# Mutations at an antibody interface with CopZ

The target was the copper chaperone CopZ from Bacillaceae.

Target sequence: MELTLEVNGMSCEKCRESVKDALQTLEGVHGVEVLLESGKVHIAYDEAYVSKGLMKEAVRAQGYEAVG

Starting antibody Fv (heavy chain H: and light chain L:, each numbered sequentially): VH: QVQLVQSGAEVKKPGSSVKVSCKASGGSISRFALSWVRQAPGQGLEWMGWINANLDRINYAQKFQGRVIITADESSNTAYMELNSLKSEDTAVYYCAKHEPRDPDTGQYLSPSAFAIWGQGTMVTVSS VL: DIVLTQTPLSLPVSLGDQASISCRSSQSLVDFFGNTGLHWYLQKPGQSPKLLIYKASNRFSGVPDRFSGSGSGTDFTLKISRVEAEDLGVYFCSQSIQSPSLTFGAGTKLELK

Backbone model:
Amino acid sequence: MELTLEVNGMSCEKCRESVKDALQTLEGVHGVEVLLESGKVHIAYDEAYVSKGLMKEAVRAQGYEAVG
Amino acid sequence: QVQLVQSGAEVKKPGSSVKVSCKASGGSISRFALSWVRQAPGQGLEWMGWINANLDRINYAQKFQGRVIITADESSNTAYMELNSLKSEDTAVYYCAKHEPRDPDTGQYLSPSAFAIWGQGTMVTVSS
Amino acid sequence: DIVLTQTPLSLPVSLGDQASISCRSSQSLVDFFGNTGLHWYLQKPGQSPKLLIYKASNRFSGVPDRFSGSGSGTDFTLKISRVEAEDLGVYFCSQSIQSPSLTFGAGTKLELK
Repeated sequence: MELTLEVNGMSCEKCRESVKDALQTLEGVHGVEVLLESGKVHIAYDEAYVSKGLMKEAVRAQGYEAVG
Repeated sequence: QVQLVQSGAEVKKPGSSVKVSCKASGGSISRFALSWVRQAPGQGLEWMGWINANLDRINYAQKFQGRVIITADESSNTAYMELNSLKSEDTAVYYCAKHEPRDPDTGQYLSPSAFAIWGQGTMVTVSS
Repeated sequence: DIVLTQTPLSLPVSLGDQASISCRSSQSLVDFFGNTGLHWYLQKPGQSPKLLIYKASNRFSGVPDRFSGSGSGTDFTLKISRVEAEDLGVYFCSQSIQSPSLTFGAGTKLELK
């Protein structure tokens, strides 16, 4: 499965890494790319082990808004 | 190591229902995703649906939506697949299979989902 | 839904032959990160399927190196460099890139001439 989240409030490289690391810690997430210019985060995942809601909450726990 | 042991063969009449069990050992059924897959005699494999009890999530194949009910009972460490309104074309071997997230030797991620651990299969025969 | 077409449906061989089995997908099985959601299974008579190859080219734990997988996009191949008696059975490809739609090819029966 692939998911694109719109993540507001990411303005720096450390912000990018924080979001990427939080998502990669979730079992079932096997690819994350953060596009700072657009605020988009592309995620490849196994929906049998992780949900869209869990991925959104992982981003929100880093202090950002996540829509998608 | 997780092992999956299924209930025994069943003979059913058209219009009835069957409920096949899949008991896990060596791990909790709430710790992994489990699929049901069937195989008609001399035919290929057909995916029916998966359950992840920890996430409280179930997905059914469109072909079986409305006829199949997949459940899990954590206290008995057993998953179930119930198929309703049986027809002769439902005659098949029914398998449960664990979604394997990682290769045990390399640690490499197997996703998208692959099935390394299967139950022994349950023959369901639907005859008039 | 994604359709997987296997060829041939039956492959008669002699022991020691090289065997080659094709799986063609109606859609690309490659995700944004370059991962390929195609797997190969062997089902021996009277047994459950066994995982051989995952993500097109990776041998699963315990699978002999005479098995190799290749391909990308929509065309995939499983090769057996020297067929042994224990390799006889039905080979299935599967895809899971378009969840919840998990699908299998119709199978290729590897059998003695």

All structures and binding outcomes described here were computational predictions, and none came from an assay.

## The light-chain loops and the contacts at target Tyr49

In the first trial, L:Phe32Asn in CDR-L1 was predicted to be deleterious. The phenylalanine had packed against target strand residues Glu33 and His42 while its backbone hydrogen-bonded to target Glu2. The variant could not be placed reliably, but a small amide probably could not replace the ring's broad packing surface.

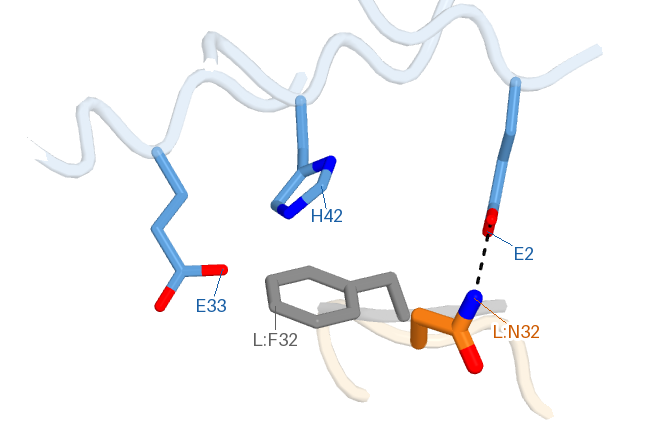
L:Phe32Asn near target Glu2, Glu33 and His42, with the old side chain gray, the new one orange and target residues blue. Only one of the repeated predictions is pictured each time, with dashes for its possible hydrogen bonds; some don't hold up in repeat predictions, and the text doesn't count them.

Together, H:Pro101Gln and L:Phe32Tyr were predicted to bind better than the start, and this variant became the current lead. L:Tyr32 kept the phenylalanine's contacts and added a hydrogen bond to target Glu33, whose carboxylate suits a hydroxyl donor. In CDR-H3, H:Gln101 packed against target Tyr49 as proline had. Elsewhere, H:Pro112 gained contact with target Asp46, while H:Arg57 lost its salt bridge to target Glu47. Neither mutation could be credited alone.

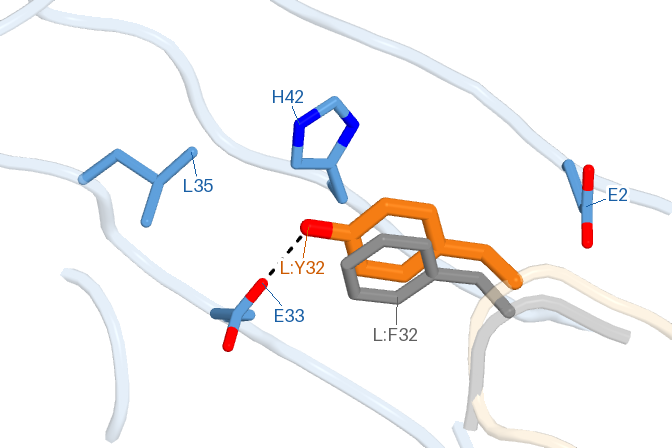
L:Phe32Tyr with target Glu2, Glu33, Leu35 and His42.

L:Pro100Ser in CDR-L3 was predicted to be neutral and was not kept. Proline had only grazed target Glu47, and serine made no lasting contact. The H:Arg57 salt bridge returned without evident benefit.

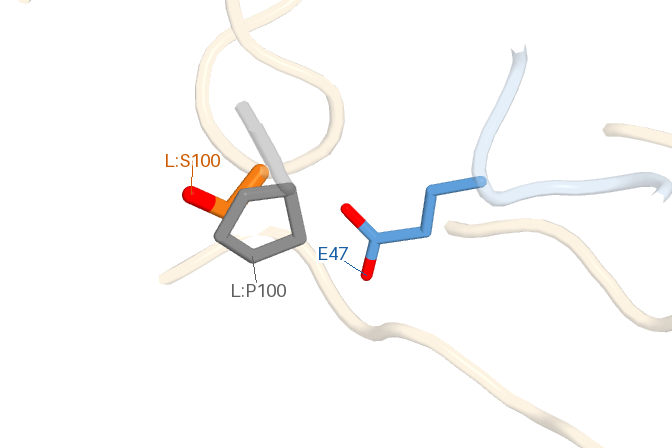
L:Pro100Ser beside target Glu47.

The pairing of H:Phe32Leu with L:Tyr32His was predicted to bind far worse than the current lead, and it yielded no dependable structure. H:Phe32, in CDR-H1, had been in only marginal contact with target Tyr49, whereas L:Tyr32 had engaged target Glu2, Glu33 and His42. The smaller, more polar histidine ring was therefore the likelier cause, although the trial did not separate the two.

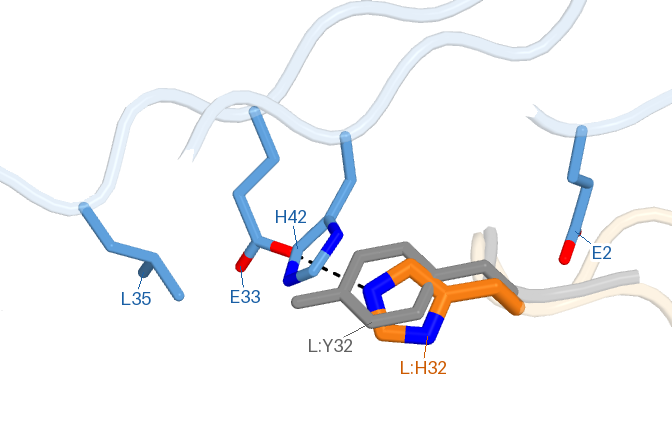
L:Tyr32His with target Glu2, Glu33, Leu35 and His42.

## The heavy-chain loops and CDR-L1

H:Ser111Gly in CDR-H3 was predicted to be beneficial and was carried into the current lead. Neither the serine in the preceding lead nor the glycine held a steady target contact, so the gain appeared indirect. H:Gln101 formed a hydrogen bond to target Asp46, and H:Ala33 regained packing against target Ala48. Glycine's backbone freedom may have let the loop settle more favorably.

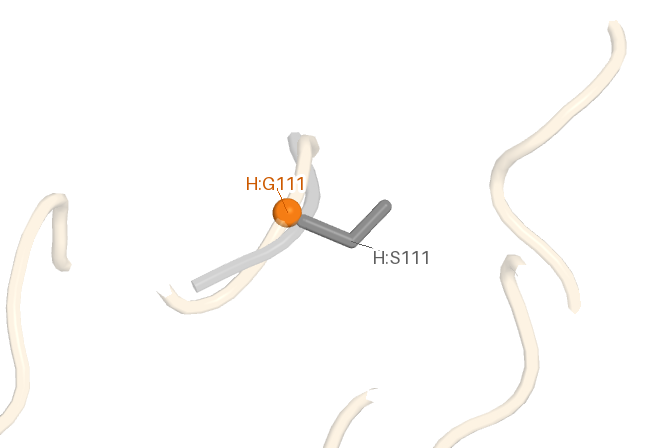
H:Ser111Gly, with no target residue close enough to be drawn.

Combining H:Arg57Ser with L:Asp31Tyr was predicted to be strongly deleterious. From CDR-H2, the arginine had hydrogen-bonded to the backbone of target Glu47 and Val50, contacts that the short serine did not make. L:Tyr31 removed a negative charge near target Glu2 and packed against Glu2 and Ala44. Its neighbor L:Tyr32, however, gave up target Glu33 and gained contacts with Glu2 and Thr4. Either the missing arginine or this rearrangement could have outweighed the relief of charge repulsion.

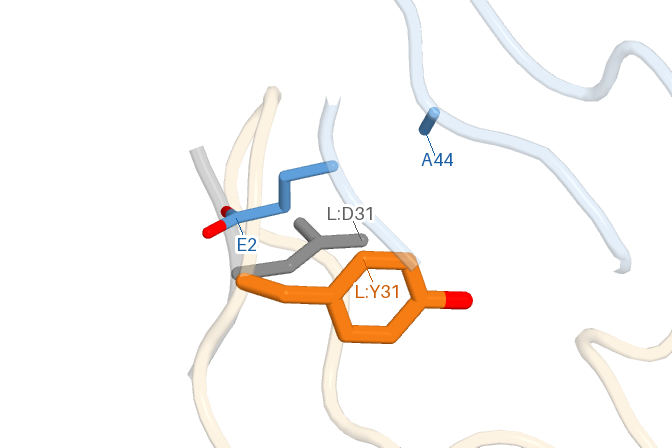
L:Asp31Tyr with target Glu2 and Ala44.

A variant carrying H:Phe32Glu and H:Tyr109Ile was predicted to bind much worse. H:Phe32 had lain at the edge of target Tyr49, and H:Tyr109 in CDR-H3 had packed against target His30. With no credible placement for the variant, the cause remained uncertain. Added negative charge near an acidic surface and a poor fit of branched isoleucine were both plausible.

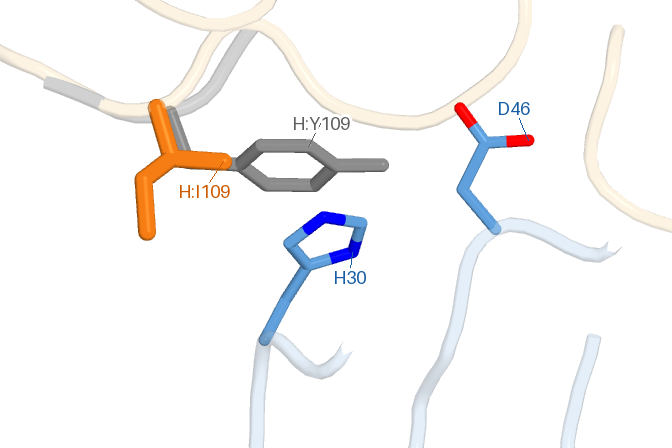
H:Tyr109Ile, laid onto the earlier design's pose, with target His30 and Asp46.

H:Trp50Phe in CDR-H2 was predicted to be deleterious. Phenylalanine still packed against target Glu47 and Ala48, H:His99 gained contact with Ala48, and the H:Arg57 salt bridge reappeared. The contacts thus did not explain the decline, although the larger indole may have covered this target loop more completely.

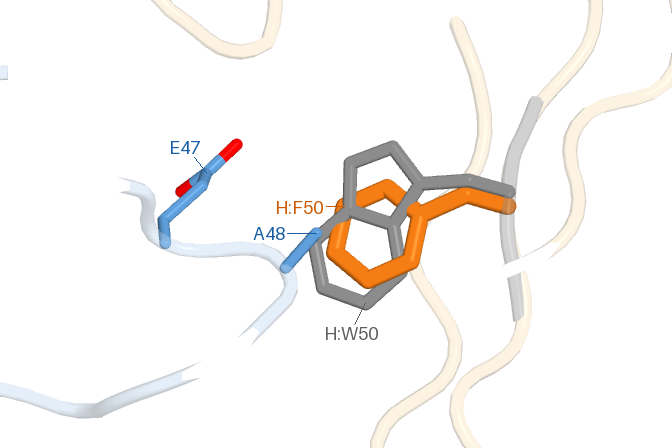
H:Trp50Phe against target Glu47 and Ala48.

With H:Tyr109Ala and L:Phe33Pro, the antibody was predicted to bind far worse and had no trustworthy bound structure. Alanine removed the ring that had rested on target His30. L:Phe33 had lain across adjacent target strands, contacting Gly31, Val32, Glu33, His42, Ile43 and Ala44. Proline offers much less surface and constrains the backbone, which made it a likely contributor, though it was not tested alone.

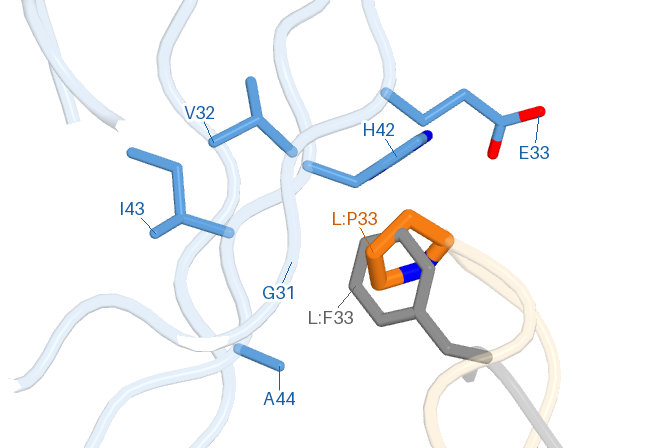
L:Phe33Pro with target Gly31, Val32, Glu33, His42, Ile43 and Ala44.

On its own, H:Tyr109Gln was predicted to be neutral, so tyrosine was retained. Glutamine preserved the packing against target His30 and added a hydrogen bond to the backbone of target Val29. An aromatic ring was apparently unnecessary here if a long polar side chain took its place.

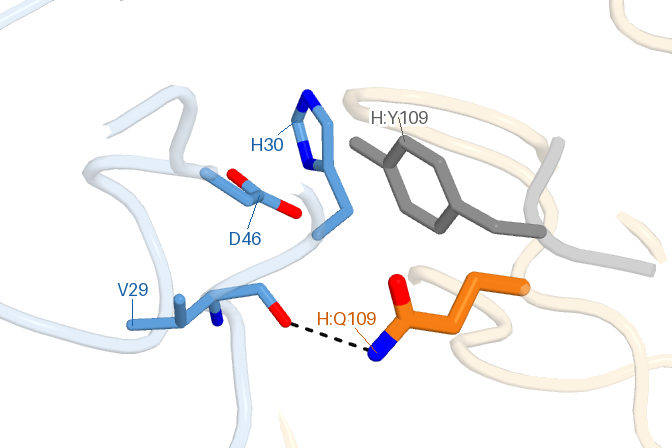
H:Tyr109Gln with target Val29, His30 and Asp46.

H:Leu55Ile in CDR-H2 was also predicted to be neutral and was not adopted. Both isomers packed against target Tyr49, suggesting that this hydrophobic contact tolerated a change in branching.

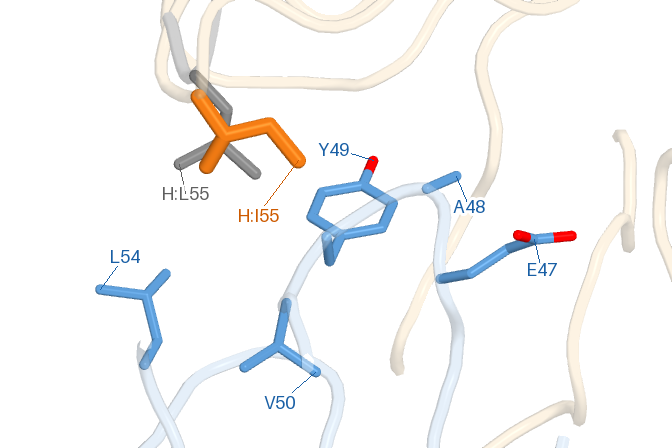
H:Leu55Ile near target Glu47, Ala48, Tyr49 and Val50.

## The contacts around target Glu33 and Glu47

The double mutation L:Tyr32Met and L:Ser99Arg was predicted to bind worse than the current lead. Methionine kept the backbone hydrogen bond to target Glu2 and packed against Glu2 and His42, but it lost the tyrosine's side-chain hydrogen bonds and all contact with Glu33. In CDR-L3, L:Ser99 had hydrogen-bonded to target Glu47. Despite its complementary charge, arginine formed no salt bridge there and instead packed against target Met1. Either loss could have contributed.

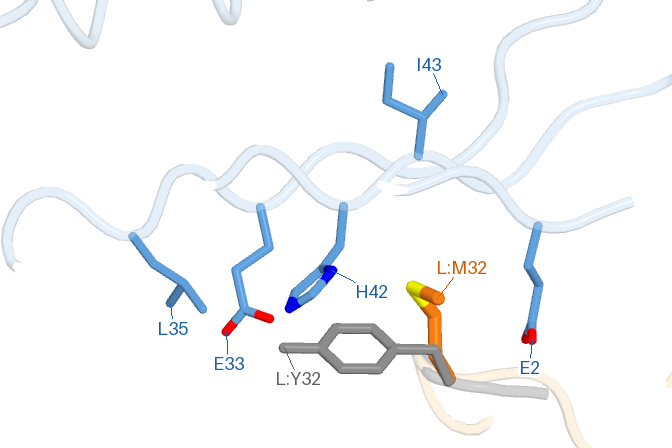
L:Tyr32Met with target Glu2, Glu33, Leu35, His42 and Ile43.

H:Ser113Tyr together with L:Gly37Tyr was predicted to be beneficial, and both entered the current lead. In CDR-H3, the serine had merely brushed target Asp46, whereas the longer tyrosine packed against Glu47 and hydrogen-bonded to it. In CDR-L1, L:Tyr37 lightly touched target Met1 and Ala44, where glycine had made no steady contact. H:Gln101 switched its hydrogen bond from target Asp46 to Glu27, H:His99 gained packing against target Ala48, and L:Asp31 no longer sat close to target Glu2. The Glu47 contacts offered the most direct explanation, but neither tyrosine was isolated.

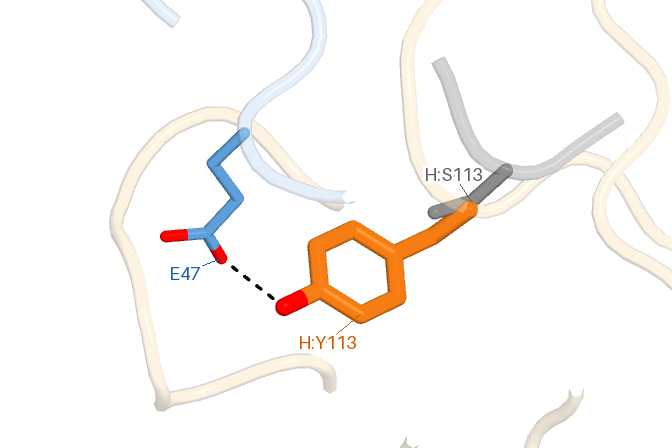
H:Ser113Tyr beside target Glu47.

Introducing H:Gly111Arg and L:Tyr37His was predicted to be strongly deleterious. Glycine had sat at the fringe of target His30 and Asp46, and arginine only grazed His30, forming no salt bridge. Histidine lost the tyrosine's light contacts. The H:Gln101 bond to target Glu27 and the H:His99 packing against target Ala48 disappeared, and L:Asp31 again approached target Glu2. Reduced loop freedom at H:111 would fit the earlier glycine result, although L:His37 may have shared responsibility.

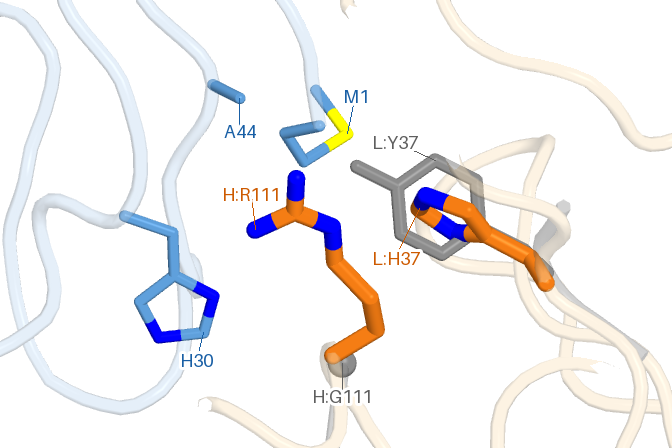
H:Gly111Arg and L:Tyr37His with target Met1, His30 and Ala44.

Tried again in the current lead, L:Pro100Ser was predicted to be neutral and was left out. Proline had no stable contact, while the serine backbone now hydrogen-bonded to target Glu47. The return of L:Asp31 to the vicinity of target Glu2 may have offset that bond.

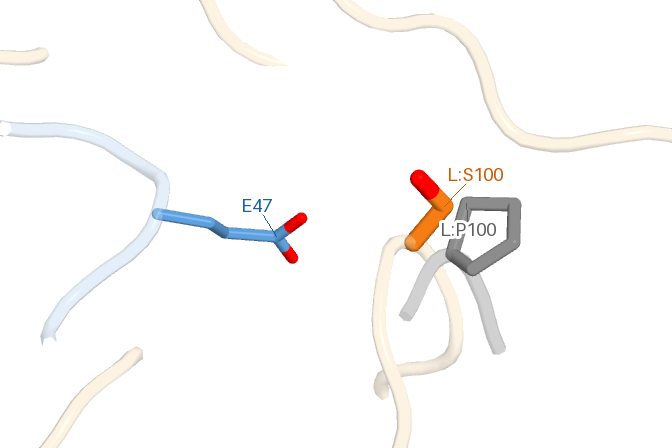
L:Pro100Ser next to target Glu47.

The L:Tyr32Lys variant was predicted to bind worse. Lysine kept the backbone bond to target Glu2, packed against Glu2 and His42, and hydrogen-bonded to His42. Like methionine, however, it lost contact with target Glu33, and it formed no salt bridge with either glutamate. Positive charge apparently did not substitute for a rigid ring presenting a hydroxyl to Glu33.

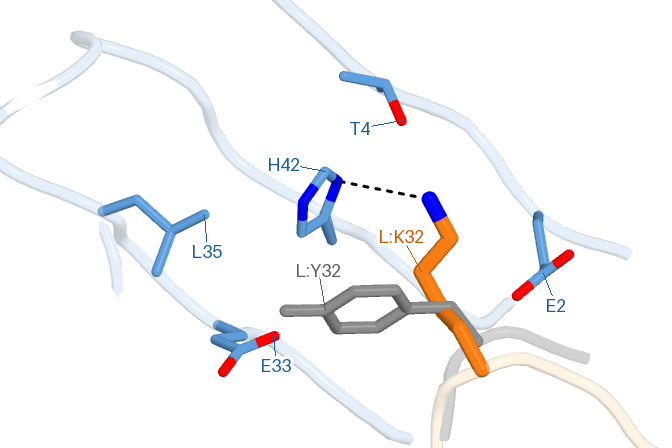
L:Tyr32Lys with target Glu2, Thr4, Glu33, Leu35 and His42.

## The interface as a whole

The best design carried H:Pro101Gln, H:Ser111Gly, H:Ser113Tyr, L:Phe32Tyr and L:Gly37Tyr. It was predicted to bind far better than the start, with moderate confidence in the modelled interface.

Final sequence: VH: QVQLVQSGAEVKKPGSSVKVSCKASGGSISRFALSWVRQAPGQGLEWMGWINANLDRINYAQKFQGRVIITADESSNTAYMELNSLKSEDTAVYYCAKHEQRDPDTGQYLGPYAFAIWGQGTMVTVSS VL: DIVLTQTPLSLPVSLGDQASISCRSSQSLVDYFGNTYLHWYLQKPGQSPKLLIYKASNRFSGVPDRFSGSGSGTDFTLKISRVEAEDLGVYFCSQSIQSPSLTFGAGTKLELK

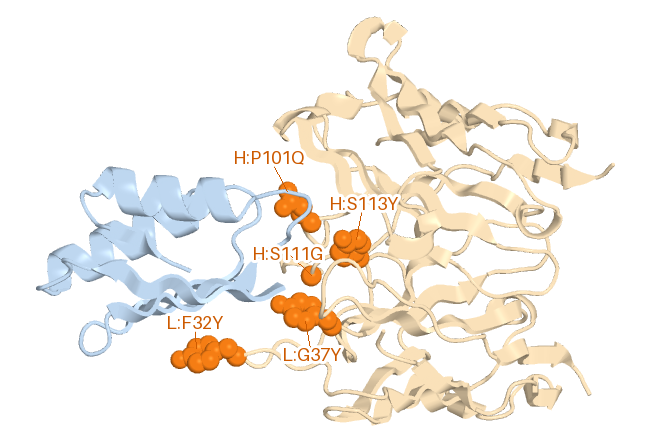
The final complex, with the target pale blue, the binder pale orange and side chains that differ from the start as orange spheres.

On the target's strands, the predictions favored aromatic residues from CDR-L1. L:Tyr32 covered target Glu33 and His42 and hydrogen-bonded to Glu33, while L:Phe33 spanned the surface from target Gly31 to Ala44. Designs with asparagine, histidine, methionine or lysine at L:32 all fared worse.

Along the target loop from Asp46 to Tyr49, the predictions favored large rings combined with hydrogen-bond donors. H:Trp50 was preferred to phenylalanine over target Glu47 and Ala48, and the best design also engaged Glu47 through H:Tyr113, H:Arg57 and L:Ser99. Target Tyr49 was surrounded by H:Ala33, H:His99, H:Gln101 and H:Leu55, where isoleucine served equally well. Glycine was favored at H:111, while H:109 accepted tyrosine or glutamine against target His30.

The predictions argued against shrinking the central aromatic side chains and against adding positive charge simply because the target surface was acidic. None of the introduced lysine or arginine residues formed a salt bridge, and the designs predicted to bind better instead gained hydrogen bonds from uncharged side chains to the target's carboxylates.